How does an antibody hold a surface where greasy side chains lie right beside charged ones? That is the problem posed by this site on FliW, a flagellar assembly factor from Carboxydothermus hydrogenoformans. Its strands and loops mix valine, isoleucine and proline with arginine, lysine and glutamate, so a binder has to cover the hydrocarbon while finding partners for the polar groups it takes away from water.

Here is the target: MFILRLFSPAFGEIEADESQIFSFPEGLPGFSHLKKFLLIRHRDNSPFFFLIAIDEPEIYFILIEPSRLLADYHVELSCEQQGLLHLSEETPVLSLNIVRIPPEAKEMIINLKAPVVFNLQEKIARQIILDADYPVRYPIPLSKVKEKADAGTK

And here is the starting antibody Fv: VH: QVQLVQPGAEVKKPGTSVKLSCKASGGTFSNYAMHWVRQAPGQGLEWIGEIIPIFDTANYNQKFQGRATLTVDKSTSTAYMELSSLRSEDTAVYYCAREEYYYGSGSYYGMDVWGQGTLLTVSS VL: DIVMTQSPDSLAMSLGERVTLNCKASQSVDSYVSWYQQKPGQSPKLLIYDASNRATGVPDRFSGSGSATDFTLTISSVQAEDVADYHCQQYYSTPWTFGQGTKLEIK

This is the structural model for those sequences.
């Protein structure tokens, strides 16, 4: 069992195990040099996650699990995309979307066009551009997240 | 430092089309949204649309839907805006502007780099 | 379309005075507002984004505030180089829209 310790200006000191570390073979757009990220759930009942660059922990992304908020959102990967992620029918997969939440905002902006897809078995991940015509800038009220989180906590 | 270079002027007749260029120097398009904004003489600013090349997405002001087409040539780092069925009220300065479309850290940086604009004159 | 209405349309100020420019949205735009400075004969320059964040290289005398429908740009001590048109812009909902602008002059 391996424990990772790092300091992030936004999160302070973080202790995590190797199961939370993902390899990004191509990094993320604009951050292609960042190949390893730590994935942390905000809290047990939260749809929010943080994706923190291990080599540059001041760089992080806020992710949301859209299935808890958007019933009609479907992530369909091409055969090529599935191959790049080493996916088979039985591979456990997590699909999360990057969000922007300005200070004091009441609504967040979700990139529905390009989810981050995680192979939970091999610990590799990639941002995938979907063929479907989803928006890159999709606003959702933060109060809608609060409603879903409250429903799930008990 | 990124600079956006646009031609200074274009003159066109009504009913024709124009394709305006915007070349980025000192950077790439991979993590940017490219916006097009026009300003008629003595008037305010009007957003035409945006293109986000990494996500193959373009969004248009519905006022220009069907007349404006935004494209990018990634190999030359050049954005294009084509406007068809020109009329005299399309006379304006047309700006391209970039927005760092950037994940994480909690911020967008608005349209932080602007071209100097192309003056399009539409007259018979 | 969300209409952004700026006031005043123009004003003339003495050097060193505090200036407040107003921008009102026709509906809530949350904090998705930016401010641009456009000097005579020049392209716009970003001053403020997300209602209150200063863009890189913008002097400390510029500040933004507001939320929902009412936004302000404040220049704490006006300088000669601040002669320009100032535009607010919402990016909450497409089409993105600009205010008509406020012209600032030095008397």
């Amino acid at each position: 069992m391996f424990i990772l310790r790092l300091f992030s200006p936004a999160f302070g000191e973080i202790e995590a195990d190797e199961s939370q570390i993902f390899s990004f073979p191509e990094g993320l757009p604009g951050f292609s040099h960042l190949k390893k990220f730590l994935l942390i759930r905000h809290r047990d009942n939260s749809p929010f996650f943080f994706l923190i660059a291990i080599d540059e922990p001041e760089i992080y992304f806020i992710l949301i699990e859209p299935s808890r908020l958007l019933a009609d959102y479907h992530v369909e990967l091409s055969c090529e995309q599935q191959g790049l992620l080493h996916l088979s029918e039985e591979t456990p997969v997590l699909s999360l979307n990057i969000v922007r939440i300005p200070p004091e905002a009441k609504e967040m902006i979700i990139n529905l066009k390009a989810p981050v897809v995680f192979n939970l078995q091999e610990k590799i991940a990639r941002q995938i551009i979907l063929d479907a015509d989803y928006p890159v800038r999709y606003p959702i009220p933060l109060s809608k997240v609060k409603e879903k989180a409250d429903a799930g906590t008990k | 430092q990124v600079q956006l270079v646009q031609p200074g002027a274009e003159v066109k007749k009504p009913g024709t089309s124009v394709k305006l260029s915007c070349k980025a120097s000192g950077g790439t398009f991979s993590n940017y949204a490219m916006h097009w904004v026009r300003q008629a003489p003595g008037q305010g600013l009007e957003w035409i649309g945006e293109i986000i090349p990494i996500f193959d997405t373009a969004n248009y002001n519905q006022k220009f839907q069907g007349r404006a087409t935004l494209t990018v040539d990634k190999s030359t780092s050049t954005a294009y805006m084509e406007l068809s069925s020109l009329r005299s009220e399309d006379t304006a300065v047309y700006y391209c502007a970039r927005e760092e479309y950037y994940y994480g850290s909690g911020s967008y940086y608005g349209m932080d780099v602007w071209g100097q604009g192309t003056l399009l004159t539409v007259s018979s | 379309d969300i209409v952004m209405t700026q006031s005043p349309d123009s004003l003339a100020m003495s050097l060193g005075e505090r200036v407040t420019l107003n921008c009102k949205a026709s509906q809530s735009v949350d904090s998705y507002v930016s401010w641009y400075q456009q000097k005579p004969g020049q392209s716009p320059k970003l001053l403020i984004y997300d209602a209150s964040n200063r863009a890189t290289g913008v002097p400390d005398r510029f500040s933004g505030s507001g939320s929902a429908t009412d936004f302000t740009l404040t220049i704490s001590s006006v300088q000669a180089e601040d002669v320009a048109d100032y535009h607010c812009q919402q990016y909450y909902s497409t089409p993105w829209t600009f205010g008509q602008g406020t012209k600032l002059e030095i008397k």

All the structures and binding effects we will discuss are predicted by computation, and none has been measured. Numbering is sequential along each chain, with no antibody numbering scheme. Binder residues carry the label VH or VL, and unlabelled residues belong to the target.

At the start, VH E50 and VH E99 form salt bridges with R137, and VL D50 forms another with R100. VH F55 rests on A114, I129 and V136, while VL D30 and VL Y32 hydrogen-bond to the target backbone around K106 and E107. We compare each design with the baseline, meaning the best one so far.

## Design 1: VH 56 and 105

We begin in VH, with D to G at position 56 and S to L at position 105. Predicted binding is essentially unchanged.

VH position 56 has no steady target contact with either residue. VH S105 only grazes E58 and Y60, whereas the leucine settles against Y60 and I62. Nearby, VH Y102 gains a hydrogen bond to Q127 and takes over the contact with I98 from VH Y103. The extra packing looks attractive, but the pair brings no net benefit, and we keep the starting baseline.

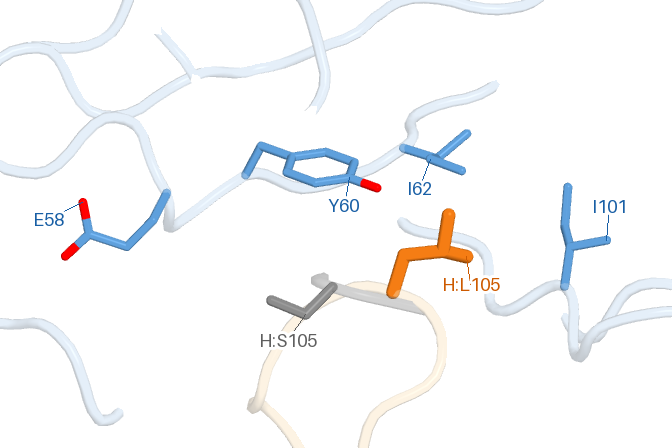
S to L at VH position 105, with the old side chain in gray, the new one in orange, and target residues E58, Y60, I62 and I101 in blue. These views use one predicted model apiece and draw its polar contacts as dashes; the text follows the consensus of the predictions, so the two can differ.

## Design 2: VH 57 and VL 96

Next come T to R at VH position 57 and W to T at VL position 96. This design scores far below the baseline.

Beforehand, VH T57 lies against V136 and VL W96 against R137. Afterward, the antibody cannot be placed reliably, so we have no new contacts to trust. Plausibly, shrinking the tryptophan removes a broad support for R137, while the new arginine brings positive charge toward an already positive patch. We cannot separate the two effects.

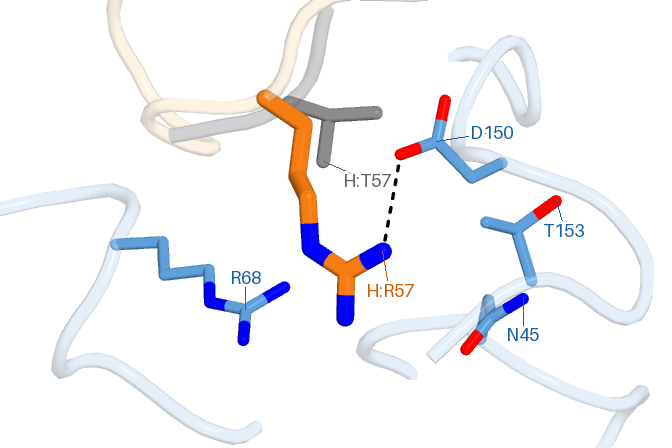
T to R at VH position 57, with the old binder laid onto the new pose and target residues N45, R68, D150 and T153 drawn.

## Design 3: VH 55 and 56

Now take F to Y at position 55 and D to G at position 56, both in VH. The modelled interface improves, and this becomes the baseline.

VH Y55 keeps the phenylalanine's contacts with A114, I129 and V136, and adds packing against K113 and a hydrogen bond to N111. VH G56 still makes no steady contact. Elsewhere, VH S105 settles onto Y60, while VH T57 leaves V136 and VH Y102 leaves F31.

Tyrosine seems well suited to a hydrophobic patch with a polar rim, since its ring covers the patch and its hydroxyl can bond at the edge. It is the likelier contributor, although the glycine may also matter by changing how the loop bends.

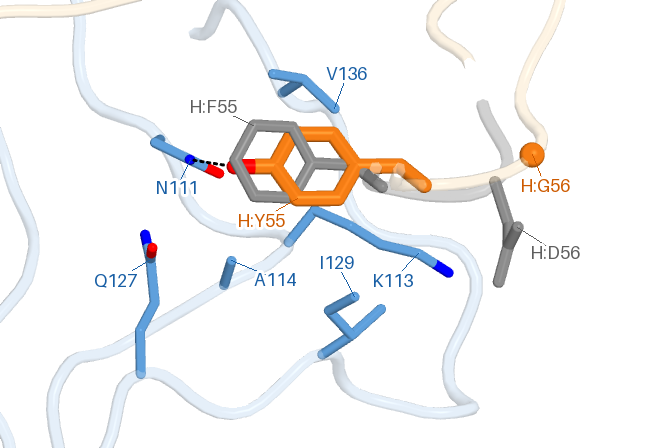
F to Y at VH position 55 and D to G at VH position 56, with target residues N111, K113, A114, I129 and V136.

## Design 4: VH 55, VL 93 and 94

Here Y to F at VH position 55 accompanies two VL substitutions, S to D at position 93 and T to Y at position 94. The combination is computed to be unfavorable.

VH F55 retains the hydrophobic patch but gives up N111 and K113, though VH T57 now reaches K113 and V136. VL position 93 has no steady contact either way, and VL Y94 just brushes R137. The missing hydrogen bond is a reasonable suspect, but three simultaneous substitutions allow no verdict on any one.

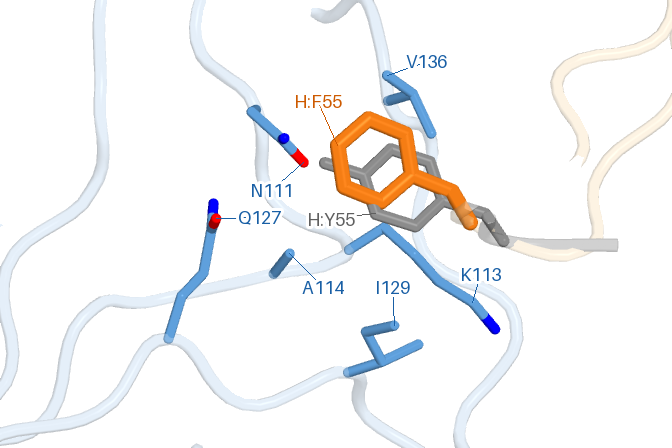
Y to F at VH position 55, beside target residues N111, K113, A114, I129 and V136.

## Design 5: VH 55, 104 and 105

This design makes Y to F at position 55, G to A at position 104 and S to P at position 105, all in VH. Predicted binding is slightly weaker.

Again the bond to N111 disappears. VH A104 skims Y60 and F61 much as the glycine does. VH P105 lies against Y60 and I62, but lacks the hydrogen bond that the baseline serine makes to the backbone of E58. The added nonpolar contact may partly offset the lost polar ones.

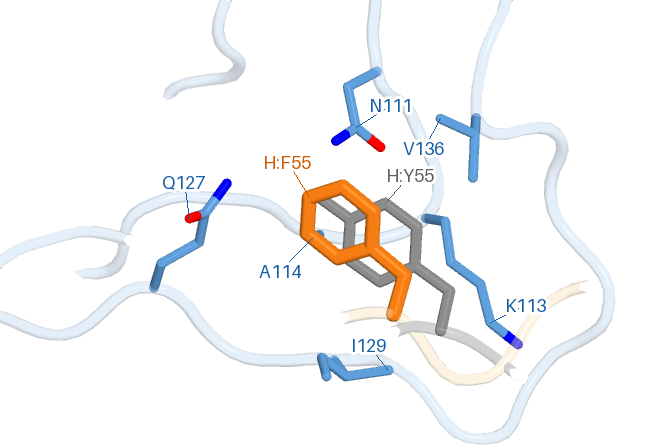
Target residues N111, K113, A114, I129 and V136 around the substitution of Y to F at VH position 55.

## Design 6: VH 52 and VL 30

What about I to M at VH position 52, with D to E at VL position 30? The pair is disfavored by the calculation.

VH M52 keeps the contact with V136 and extends to R137, while VL W96 loses R137 and VH Y55 loses I129. VL E30 preserves the backbone hydrogen bonds to K106 and E107, shifts its packing from A105 toward E107, and remains near that glutamate's like charge. Both substitutions look conservative, yet longer side chains may unsettle neighbors that already fit.

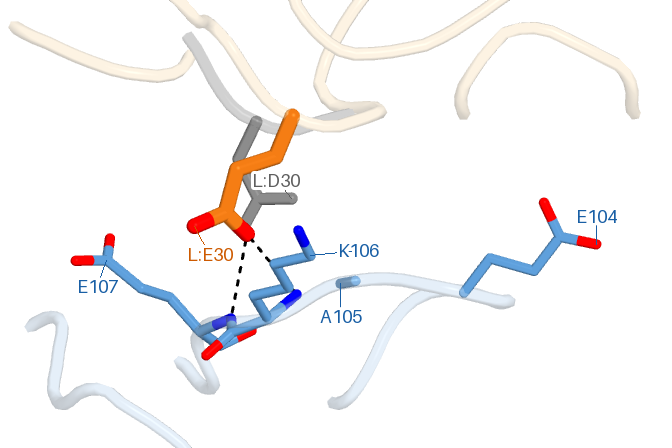
D to E at VL position 30, alongside target residues E104, A105, K106 and E107.

## Design 7: VH 55 and 61, VL 33

We now combine Y to W at VH position 55, N to A at VH position 61 and V to L at VL position 33. The modelled interface deteriorates.

VH W55 covers A114, I129 and V136, but neither bonds to N111 nor packs against K113. The other two positions have no steady target contact before or after, although indirect effects remain possible. A larger ring apparently does not replace a suitably placed hydroxyl.

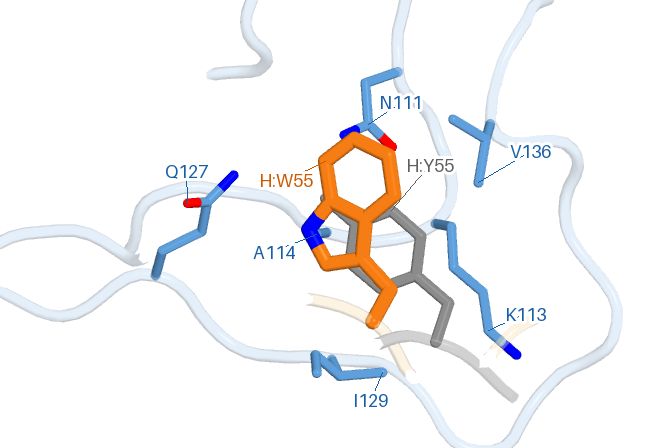
Y to W at VH position 55, with target residues N111, K113, A114, I129 and V136.

## Design 8: VH 31 and VL 33

This time N to D at VH position 31 joins V to L at VL position 33. The design scores level with the baseline, so neither substitution is kept.

VH D31 stays against P29 and G30 and adds a hydrogen bond to the G30 backbone, while VL L33 makes no steady contact. VH Y102 gains packing along P29, G30 and F31, but VH contacts with K113, Y60 and R100 drop away. Those gains and losses may simply cancel.

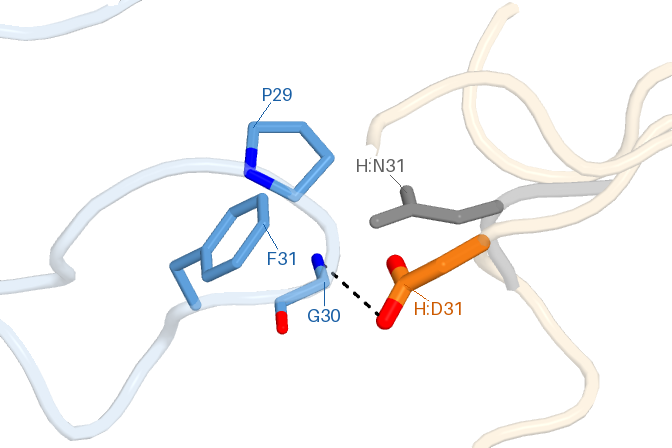
N to D at VH position 31, next to target residues P29, G30 and F31.

## Design 9: VL 94

Consider a single substitution, T to Y at VL position 94. Predicted binding is stronger, and the tyrosine enters the baseline.

The threonine has no steady target contact, whereas the tyrosine reaches just far enough to graze R137. VH T57 also picks up K113. An aromatic ring bearing a hydroxyl is a sensible neighbor for arginine, although so light a contact explains the gain only in part. Notice that this same substitution appears in design 4, where its companions presumably mask the benefit.

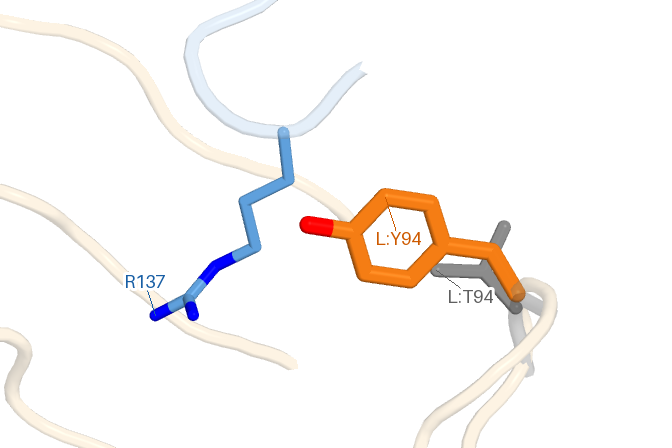
T to Y at VL position 94, with target residue R137.

## Design 10: VH 55 and 102, VL 94

Here we have Y to F at VH position 55, Y to L at VH position 102 and Y to T at VL position 94. Together they are computed to be strongly unfavorable.

VH F55 still touches N111 and K113 but cannot make the hydroxyl's hydrogen bond, and VL T94 loses touch with R137. VH L102 makes only glancing contacts, as does the tyrosine it replaces. New hydrogen bonds from VH Y103 to the backbone of P29 and G30 do not rescue the design. Reversing two earlier substitutions probably accounts for much of the loss, with the leucine's share unknown.

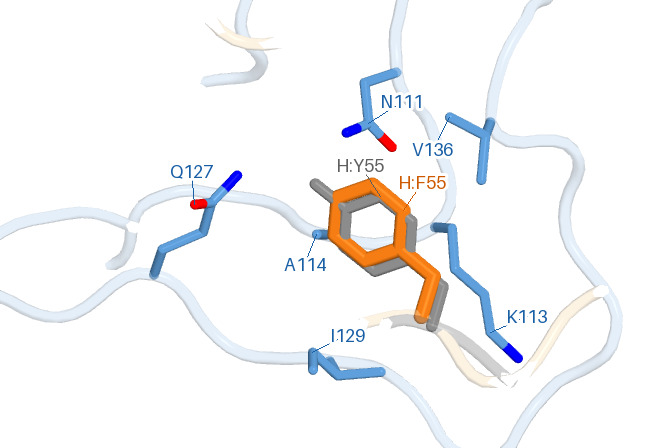
Y to F at VH position 55, among target residues N111, K113, A114, I129 and V136.

## Design 11: VH 99 and 102

Within VH, we try E to W at position 99 and Y to E at position 102. The result scores below the baseline.

VH E99 forms a salt bridge with R137, but the tryptophan finds no steady partner, and the bridge from VH E50 disappears as well. VH E102 only skirts a largely nonpolar area that includes P29, F31, F61 and I98. The likely cost is that R137 loses both counter-charges while the new carboxylate finds none of its own.

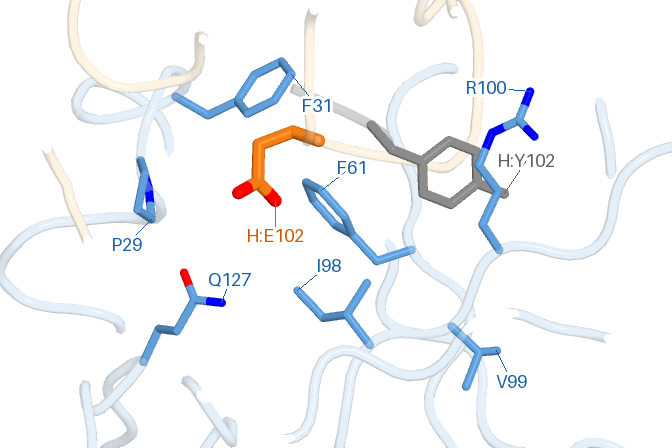
Y to E at VH position 102, with target residues including P29, F31, F61, I98 and Q127.

## Design 12: VH 31

Now N to D at VH position 31 comes on its own. It is slightly favored by the calculation and is carried forward.

In the baseline, VH N31 touches G30 and hydrogen-bonds to its backbone. The aspartate has no steady target contact in this model, and VH T57 loses K113. The contacts therefore do not explain this small gain, and the level result of design 8 is another reason to read it cautiously.

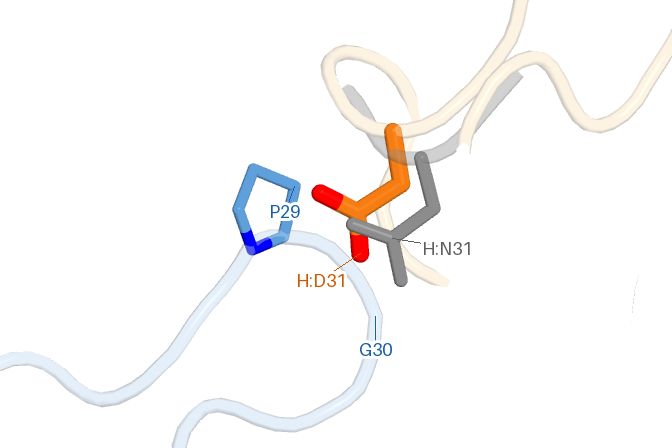
N to D at VH position 31, with target residues P29 and G30.

## Design 13: VH 55 and VL 94

We pair Y to F at VH position 55 with Y to T at VL position 94. Predicted binding is much weaker.

In the current baseline, VL Y94 hydrogen-bonds to R137, and the threonine loses that contact entirely. VH F55 keeps its hydrophobic partners but loses N111 and K113. VH D31 returns to P29 and G30 without making up the difference. This supports the inference that the two tyrosines supply useful polar contacts, and it shows that a large drop can occur with VH Y102 intact.

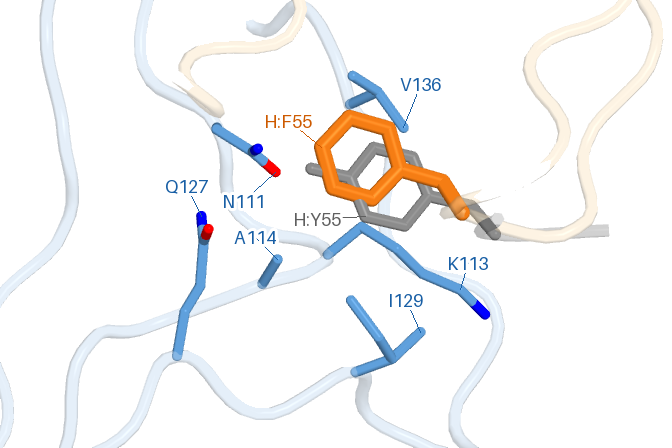
Y to F at VH position 55, shown against target residues N111, K113, A114, I129 and V136.

## Design 14: VH 102 and 103

In VH, we make Y to H at position 102 and Y to W at position 103. The design scores about the same as the baseline, which stays in place.

VH Y102 has no steady contact in this baseline, and VH Y103 merely brushes F61. The histidine now meets F31, and the tryptophan spreads across I98, V99, R100, I109, I110 and N111. However, VH Y108 loses R100, so the larger ring may partly be trading one contact for another.

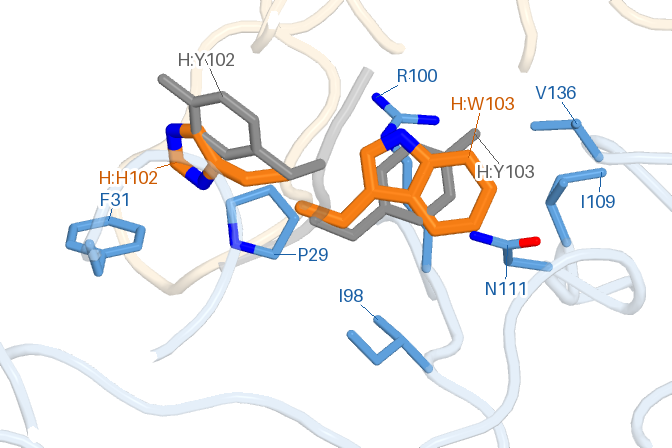
Y to H at VH position 102 and Y to W at VH position 103, with target residues including F31, I98, R100, I109 and N111.

## What this target asks of a binder

The best design overall is design 12: VH: QVQLVQPGAEVKKPGTSVKLSCKASGGTFSDYAMHWVRQAPGQGLEWIGEIIPIYGTANYNQKFQGRATLTVDKSTSTAYMELSSLRSEDTAVYYCAREEYYYGSGSYYGMDVWGQGTLLTVSS VL: DIVMTQSPDSLAMSLGERVTLNCKASQSVDSYVSWYQQKPGQSPKLLIYDASNRATGVPDRFSGSGSATDFTLTISSVQAEDVADYHCQQYYSYPWTFGQGTKLEIK

It carries N to D at position 31, F to Y at position 55 and D to G at position 56 in VH, plus T to Y at position 94 in VL. It scores far above the start, and its interface is predicted with moderate confidence.

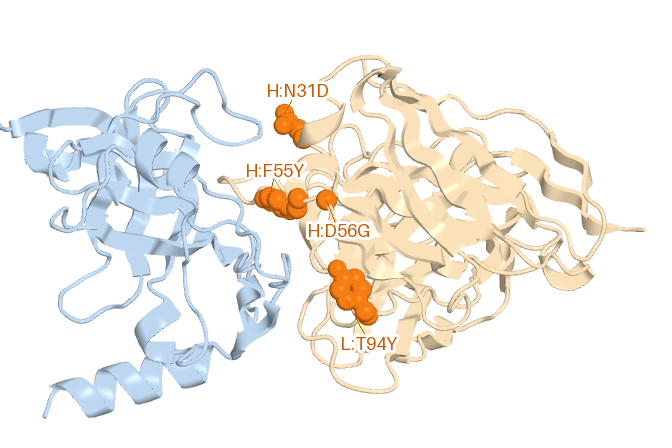
The whole final complex, with the target in pale blue, the binder in pale orange and the side chains that differ from the start as orange spheres.

The predictions favor surrounding R137 with acids at VH positions 50 and 99, a tryptophan at VL position 96 and a tyrosine at VL position 94, the clearest benefit tested alone. They also favor tyrosine at VH position 55, covering A114, I129 and V136 while bonding to N111. Every design that replaces it scores lower, though always with other substitutions present.

The rest of the modelled interface uses aliphatic side chains at VH positions 52 and 54 against V136 and P29, and VL D50 and VH Y108 against R100. VL D30, VL Y32 and VL Y92 hold the stretch around E107. Most of these positions are never varied, so their ideal residues remain open. Aspartate at VH position 31 is only a mild preference.

The calculations argue against stripping R137 of its partners or lengthening VH 52 and VL 30 together, and designs with extra bulk at VH 103 or 105 show no gain. What they favor is keeping the charges paired and the hydrophobic patch covered, with tyrosine hydroxyls reaching the polar groups at its edge.